Researcher: The target is phytoene synthase from Sphingomonadales, with this sequence: MIELSAEQGLALAFCGARARGLFSNLLQFDRNLARAVQQENAPIVGQIRLAWWRDQVAESPGRRTPSPMLDGLMQGSALAGQLLTQIIDAWEILLAEGELSDETLLNYANGRGGGVFCMAATLSDTDATEALEAAGTLWALVDFARHCADRAMSEHVLGLARTFCGSARRLPGSLRPFALLAYFAERDAIRGFDRLIPLGSPRRIAQAWKFSLGMG

The starting minibinder is: MKYRVYLYDENRRLLKIYDINEKILYEVFDLFKKLYPDVEIVQLGPGEYVIEVNGRTHLIVEIA

Computed backbone of the complex, before any changes:
């Protein structure tokens, strides 16, 4: 089991236990893909790992390696399989060589972040909306910027992310953990690289409460 | 020694071609054994390999 970030753990505290389990599985799925594409590995290794995840999502539950995480995510919907595959495809974009254009970055962020947030909606029987996709895109762009080694690239990506601000407040209460993740990303994008809030800091706890009370 | 690796997707289409060294090739073999318990790594000759899982070809390897 891959450990969630402190920020993701904090966000998950703002929902009920059943939703928390499903949302945790979803975020763990995404973190498994992030780990698969770590830059320390040769590109072919990342590609093989993503292909394996794609195979797991495509297989029937009784024919794949047993995975309580995937069983929980895949329950009841062909749409679930399509969204999980979309997320995998988005991570594959980052295995491309050379510089990432704005179009490529936005395709990655919408595919990954939009996919994760739409999957959360599917798990909650909540309708997907443009606001939900925008919040997911914002979250994925800021997450990318946080892990960028190049300061100039990081600041550029935060600039792209700013165009998606405001979306977190339009998400329904059933998706509050994801609204919080998008809100944290919004605050980071507005504050910029030099003011990124450390993951797990007390300021994040304050932000979560302010947002949950309608004050943020 | 360099190897050329042809990677195929789930639709039996060529996805990508890589040129890798011997160290990375052995990492790839180990990775397939870990990820796919039913993997068959078949050596067809010196430096020539086919990697299959349940009848599906994932990789073809040749000396570059």
């Amino acid at each position: 089991m891959i450990e969630l970030s402190a920020e993701q753990g904090l966000a998950l505290a703002f929902c009920g236990a059943r939703a928390r389990g499903l949302f945790s599985n979803l975020l763990q799925f995404d973190r498994n893909l992030a780990r698969a594409v770590q830059q320390e590995n040769a590109p072919i290794v990342g590609q093989i790992r993503l292909a394996w995840w794609r195979d797991q999502v495509a297989e029937s539950p009784g024919r794949r390696t047993p995975s309580p995480m995937l069983d929980g995510l895949m329950q009841g919907s062909a749409l679930a399989g399509q969204l999980l595959t979309q997320i995998i495809d988005a991570w594959e974009i980052l295995l491309a060589e050379g510089e990432l254009s704005d179009e490529t970055l936005l395709n990655y962020a919408n595919g990954r972040g939009g996919g994760v947030f739409c999957m959360a909606a599917t798990l909650s029987d909540t309708d997907a909306t443009e606001a939900l996709e925008a919040a997911g895109t914002l979250w994925a762009l800021v997450d990318f910027a946080r892990h960028c080694a190049d300061r100039a690239m990081s600041e550029h990506v935060l600039g792209l992310a700013r165009t998606f601000c405001g979306s977190a407040r339009r998400l329904p209460g059933s998706l509050r953990p994801f609204a919080l993740l998008a809100y944290f990303a919004e605050r980071d994008a507005i504050r910029g690289f030099d003011r990124l809030i450390p993951l797990g800091s007390p300021r994040r706890i304050a932000q979560a409460w302010k947002f949950s009370l309608g004050m943020g | 020694m360099k190897y050329r690796v042809y990677l195929y997707d789930e639709n039996r289409r060529l996805l990508k071609i890589y040129d890798i060294n011997e160290k990375i090739l052995y990492e790839v073999f180990d990775l397939f054994k870990k990820l796919y318990p039913d993997v068959e790594i078949v050596q067809l000759g010196p430096g020539e390999y086919v990697i299959e899982v349940n009848g599906r070809t994932h990789l073809i390897v040749e000396i570059a």

Modeller: All structures and effects on binding here are computed predictions, not measurements.

Researcher: What happens with L31E and F32H in the binder's helix?

Modeller: This mutant ranks lower than the starting design. Binder L31 lies against target V45, I48 and R49. Glutamate forms a salt bridge with R49 but lets go of I48, while H32 keeps the contact F32 has with I48. Two more polar side chains may be a poor match for this hydrophobic patch, even with the new charge pair.

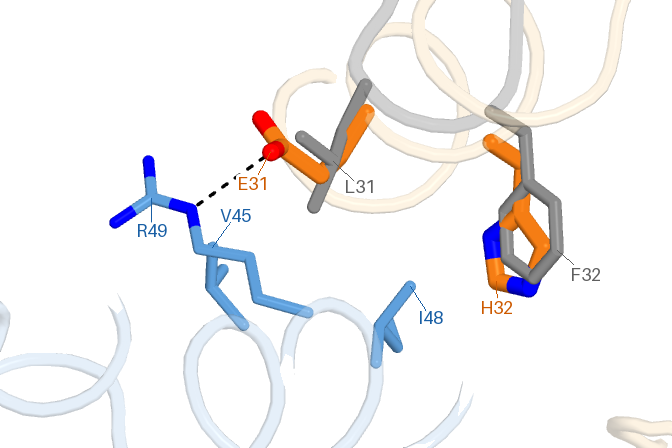
L31E and F32H beside target V45, I48 and R49, with old side chains gray, new ones orange and target residues blue. Only one of the repeated predictions is pictured each time, with dashes for its possible hydrogen bonds; a bond that most other predictions lack is treated as absent in the text.

Researcher: How about I20N with L31M?

Modeller: The pair is predicted to destabilize the complex severely. Binder I20, on a strand, only grazes target I44, whereas L31 has three target neighbours. The mutant has no reliable placement on the target, so its contacts cannot tell us whether the polar asparagine or the more flexible methionine is responsible.

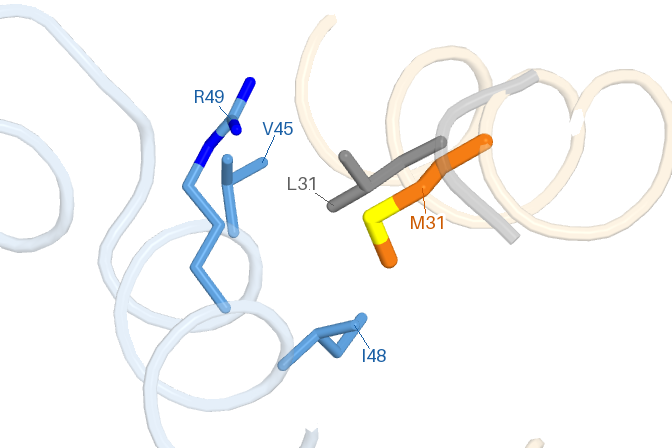
L31M, overlaid on the earlier design's pose, with target V45, I48 and R49.

Researcher: And I20W with L35F?

Modeller: It ranks far lower. In the parent sequence, helix residue L35 rests against target W52 and hydrogen bonds to it through the backbone. Both replacements are bulkier, so crowding is plausible, but the predicted pose is too uncertain to show it.

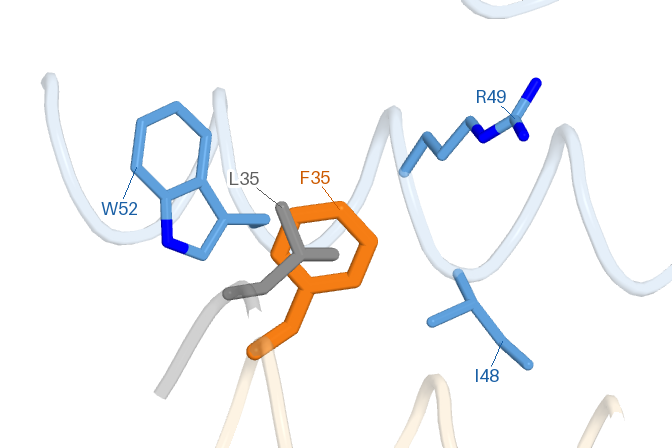
L35F near target I48, R49 and W52.

Researcher: What do L15K and F32Y do?

Modeller: Expected affinity is essentially unchanged, so neither is kept. Binder strand residue 15 loses its contact with target Q47, while Y32 meets target I48 just as phenylalanine does. Binder N54 also picks up a hydrogen bond to target D55. The changes may each be minor, or they may cancel.

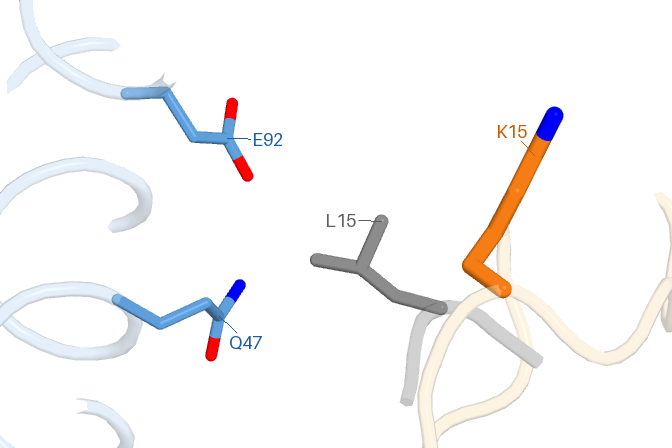
L15K with target Q47 and E92.

Researcher: Suppose F32Y is paired with E10Q.

Modeller: That mutant is predicted to stabilize the complex. In a binder loop, E10 only brushes target R54, but Q10 settles against it and hydrogen bonds to target D55. A neutral amide can donate a hydrogen bond to aspartate, which glutamate would tend to repel. Y32 still touches target I48. The new contacts point toward Q10, although it is not tested alone. Both mutations enter the parent sequence.

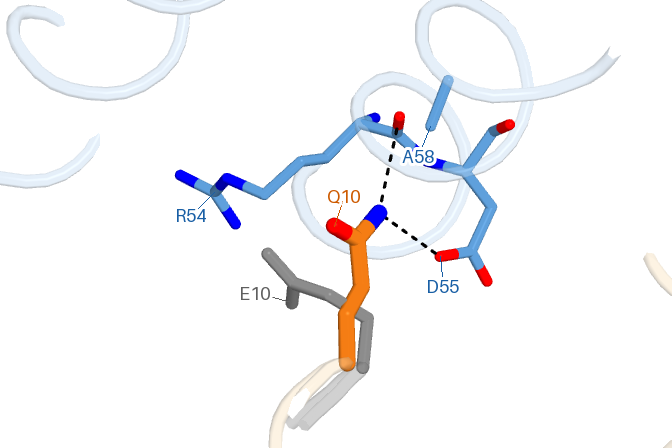
E10Q with target R54, D55 and A58.

Researcher: What about adding L15H and N54R?

Modeller: Together they are expected to enhance affinity, and both are carried forward. Binder H15 exchanges leucine's contact with target Q47 for a hydrogen bond to target E92. In a binder loop, N54 has no lasting target partner, but arginine reaches the backbone of target R63 and hydrogen bonds there, despite the nearby like charge. Binder Y18 also gains contact with target Q47, and binder I20 with target I44. The credit cannot be divided between the two mutations.

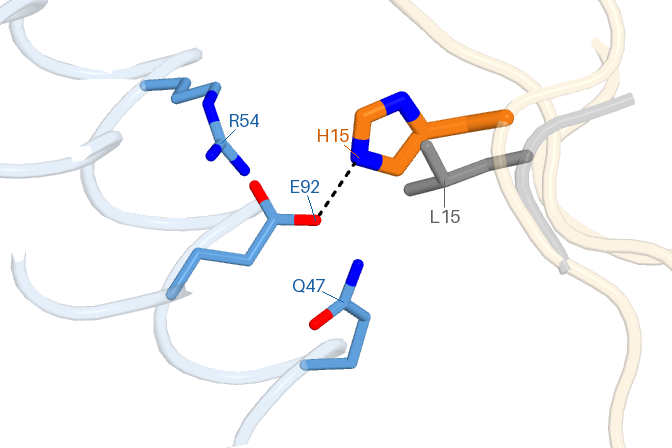
L15H with target Q47, R54 and E92.

Researcher: What if the binder then takes R54Q and R56K?

Modeller: The mutant ranks below the parent sequence. Binder Q54 still hydrogen bonds to target R63 and removes the like-charge pairing. However, binder strand residue R56 forms a salt bridge with target D55, and K56 does not hold it. Lysine keeps the charge but lacks arginine's reach and broad guanidinium group, which may explain the drop.

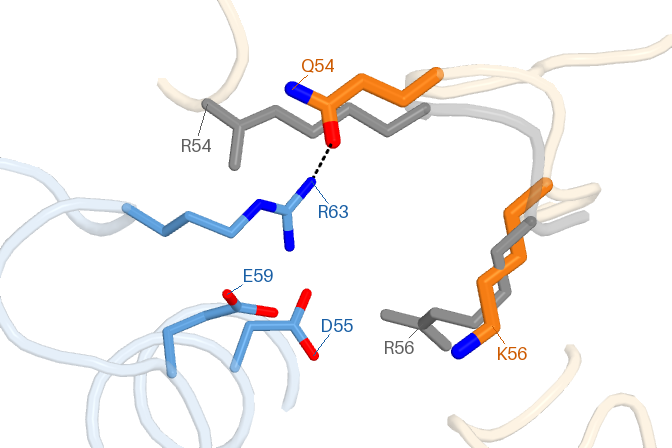
R54Q and R56K with target D55, E59 and R63.

Researcher: How does the binder respond to K23A and L59A?

Modeller: Its rank hardly moves, and the parent sequence stays. Helix residue K23 has no persistent target contact, and strand residue L59 just skims target I48. Neither alanine engages the target. Binder L7 gains contact with target I48 and binder K16 with target Q47, while Q10 lies less closely against target R54. The two trimmed side chains appear to contribute little to the interface.

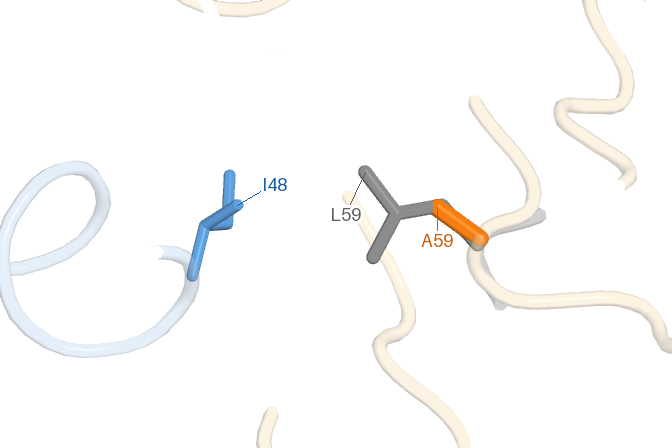
L59A beside target I48.

Researcher: What is the prediction for L7G and L35Q?

Modeller: A large loss of affinity is expected. Glycine removes the contact between binder strand residue L7 and target Q47, and may loosen the strand. Q35 keeps leucine's contacts with target W52 and adds a hydrogen bond to the backbone of target I48. Yet binder Q10 loses its hold on target R54 and D55, which suggests a disturbance beyond the mutated sites.

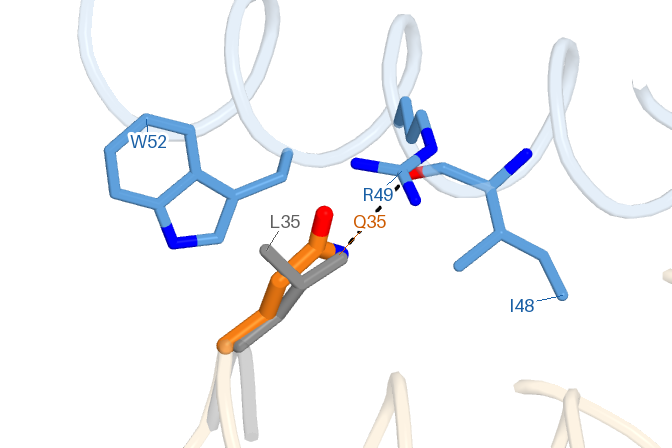
L35Q with target I48, R49 and W52.

Researcher: And Q10W with R54D in the binder's loops?

Modeller: These are predicted to destabilize the complex. Binder Q10 hydrogen bonds to both target D55 and the backbone of target R54, whereas tryptophan merely brushes D55. Binder D54 looks complementary to target R63 in charge, but hardly reaches it, and arginine's hydrogen bond is gone. Reach and hydrogen-bond geometry seem to matter more here than bulk or charge alone.

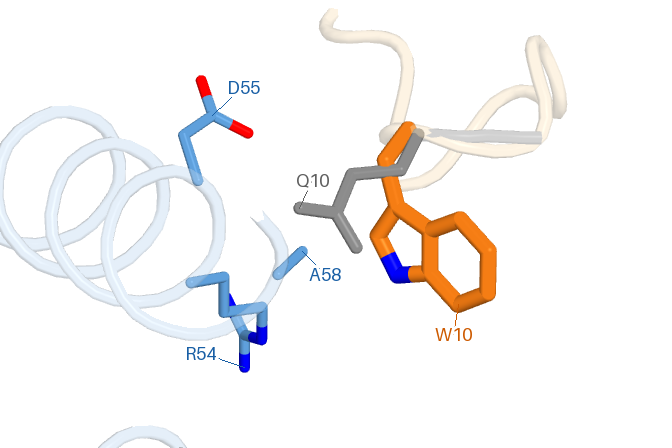
Q10W near target R54, D55 and A58.

Researcher: What comes of L31F with L35I?

Modeller: This mutant falls far down the ranking. Binder F31 still touches target I48 and R49 but loses V45, while I35 retains the contacts with target W52. Binder Q10 comes away from target R54 and D55. Both replacements are hydrophobic, so shape is the likelier problem: a rigid ring and a beta-branched side chain may seat the helix differently.

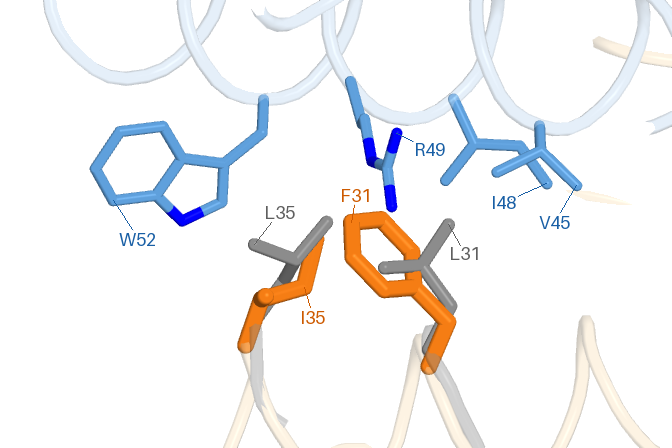
L31F and L35I with target V45, I48, R49 and W52.

Researcher: How do Y18S and Y32E fare?

Modeller: They are expected to reduce affinity sharply. On a binder strand, Y18 spans target P43, I44 and Q47, while serine reaches only I44. Glutamate at binder position 32 is left with a marginal contact to target I48. Binder K16 gains contact with target Q47, but Q10 loses its partners. Removing both rings probably leaves much of this nonpolar surface uncovered.

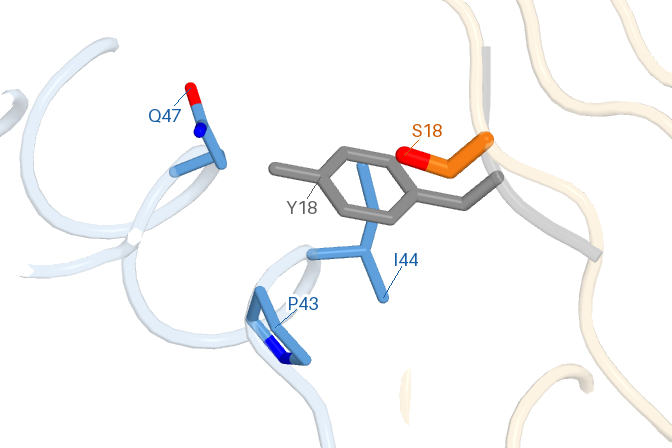
Y18S with target P43, I44 and Q47.

Researcher: What about L31E combined with R56L?

Modeller: The predicted destabilization is large. Binder E31 again trades target I48 for a salt bridge with target R49. Binder L56 cannot form arginine's salt bridge to target D55 and only grazes target A51. Q10 detaches too, leaving D55 without two of its partners. Binder K16 makes a new hydrogen bond to target Q47 and a salt bridge to target E92, and L35 meets target I48, but these apparently do not compensate.

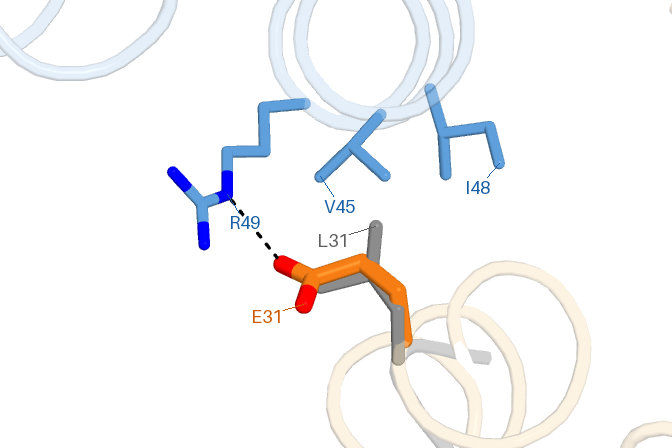
L31E with target V45, I48 and R49.

Researcher: And the binder with Q10N and L35V?

Modeller: It ranks lower. Each side chain is one carbon shorter. Binder N10 keeps the amide but loses both hydrogen bonds, lying only loosely near target R54, D55 and A58. V35 preserves the contacts with target W52. The clearest change is at position 10, where glutamine's length seems useful, though valine may also contribute to the decline.

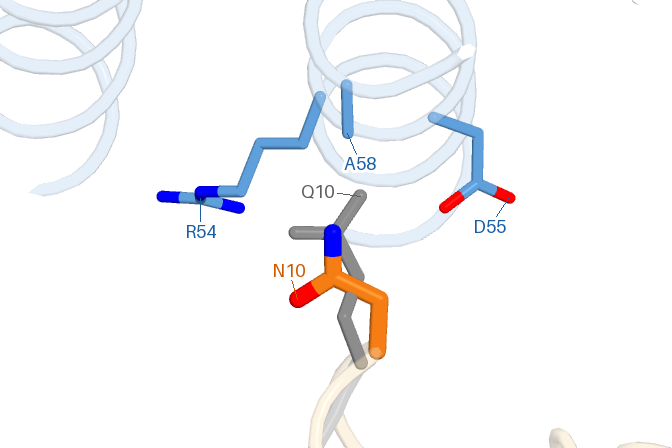
Q10N with target R54, D55 and A58.

Researcher: What do L7F and Y18D do on the binder's strands?

Modeller: The pair is expected to reduce affinity. F7 extends leucine's contact with target Q47 to I44, I48 and A51. But D18 gives up tyrosine's contacts with target P43, I44 and Q47 and brings a negative charge near target E97. Binder I20 also leaves I44. The cost at position 18 may mask a benefit from phenylalanine, whose own effect remains unknown.

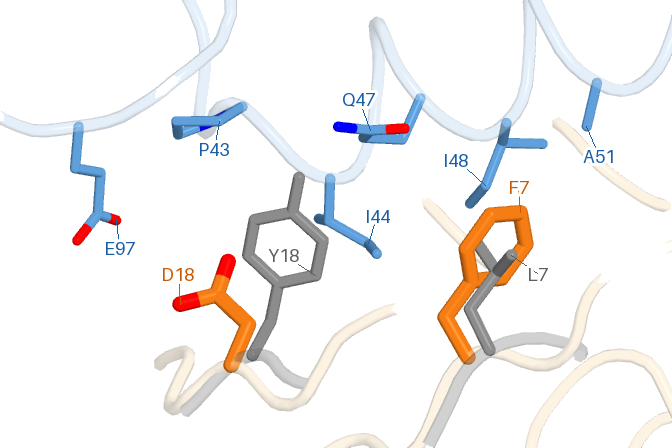
L7F and Y18D with target P43, I44, Q47, I48, A51 and E97.

Researcher: What happens with K16F and L31Y?

Modeller: The mutant ranks far below the parent sequence. Binder K16 sits on a strand, in light contact with target Q47, while L31 fits against target V45, I48 and R49. Tyrosine may be too large for that spot, as the F31 mutant also suggests, but there is no trustworthy pose to check this against.

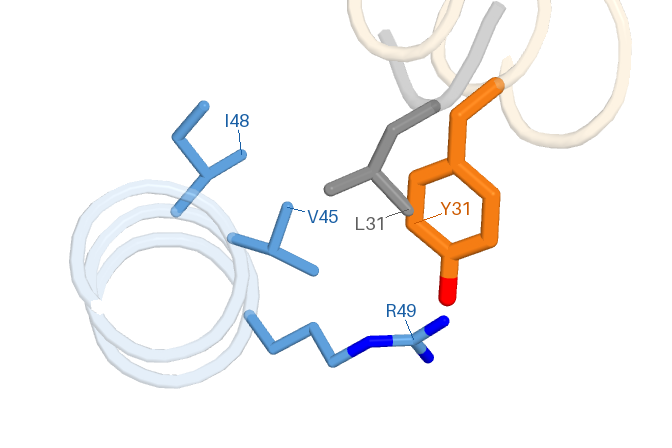
L31Y, superimposed on the earlier design's pose, with target V45, I48 and R49.

Researcher: And L35D with R56Y?

Modeller: They are predicted to destabilize the complex greatly. Aspartate replaces the binder leucine lying against target W52 with a charge, and tyrosine removes the positive partner of target D55. Either could be costly, but no dependable binding arrangement emerges, so that is an inference from the parent sequence's contacts.

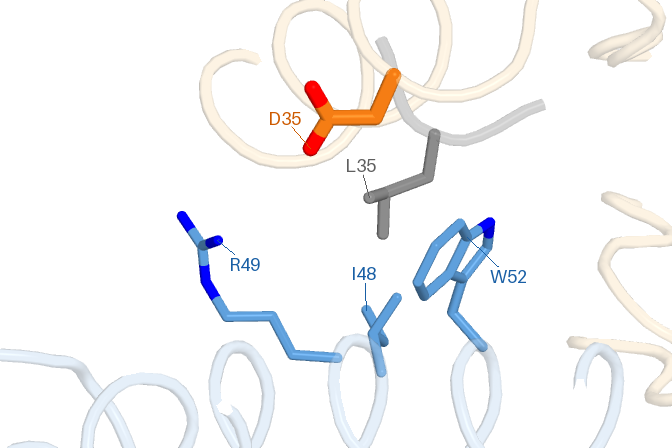
L35D, placed on the earlier design's pose, with target I48, R49 and W52.

Researcher: Which design is best overall?

Modeller: The one carrying E10Q, L15H, F32Y and N54R. It ranks higher than the start, and its interface is predicted with confidence. Its sequence is: MKYRVYLYDQNRRLHKIYDINEKILYEVFDLYKKLYPDVEIVQLGPGEYVIEVRGRTHLIVEIA

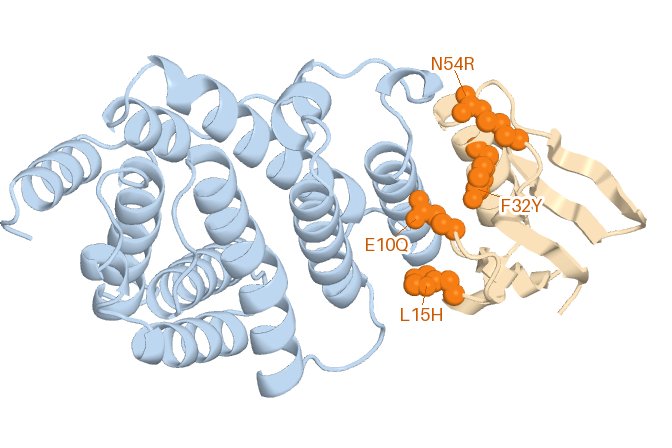
The whole final complex, with the target pale blue, the binder pale orange and side chains that differ from the start as orange spheres.

Researcher: What does this target want from a binder?

Modeller: The predictions favor hydrophobic cover along the target helix bearing I44, V45, I48 and W52. Binder V5, I20 and V28 meet I44, and Y18 extends over P43 and Q47, with L7 also at Q47. L31 covers V45, I48 and R49, an aromatic ring at binder position 32 meets I48, and L35 and Y36 lie against W52. Every mutant that replaces L31 or L35 ranks lower, even with hydrophobic substitutes, though each carries a second mutation.

Around that patch, the predictions favor polar side chains that reach their partners. Target D55 takes hydrogen bonds from binder Q10 and Y36 and a salt bridge from binder R56. Binder H15 bonds to target E92, and binder R54 to the backbone of target R63. Binder positions 23 and 59 look more forgiving.

The predictions argue against charges or larger rings in place of the two helix leucines, shrinking Y18 or making it acidic, and replacing Q10 or R56, even with close relatives. A new salt bridge or hydrogen bond does not appear to be worth the loss of established contacts.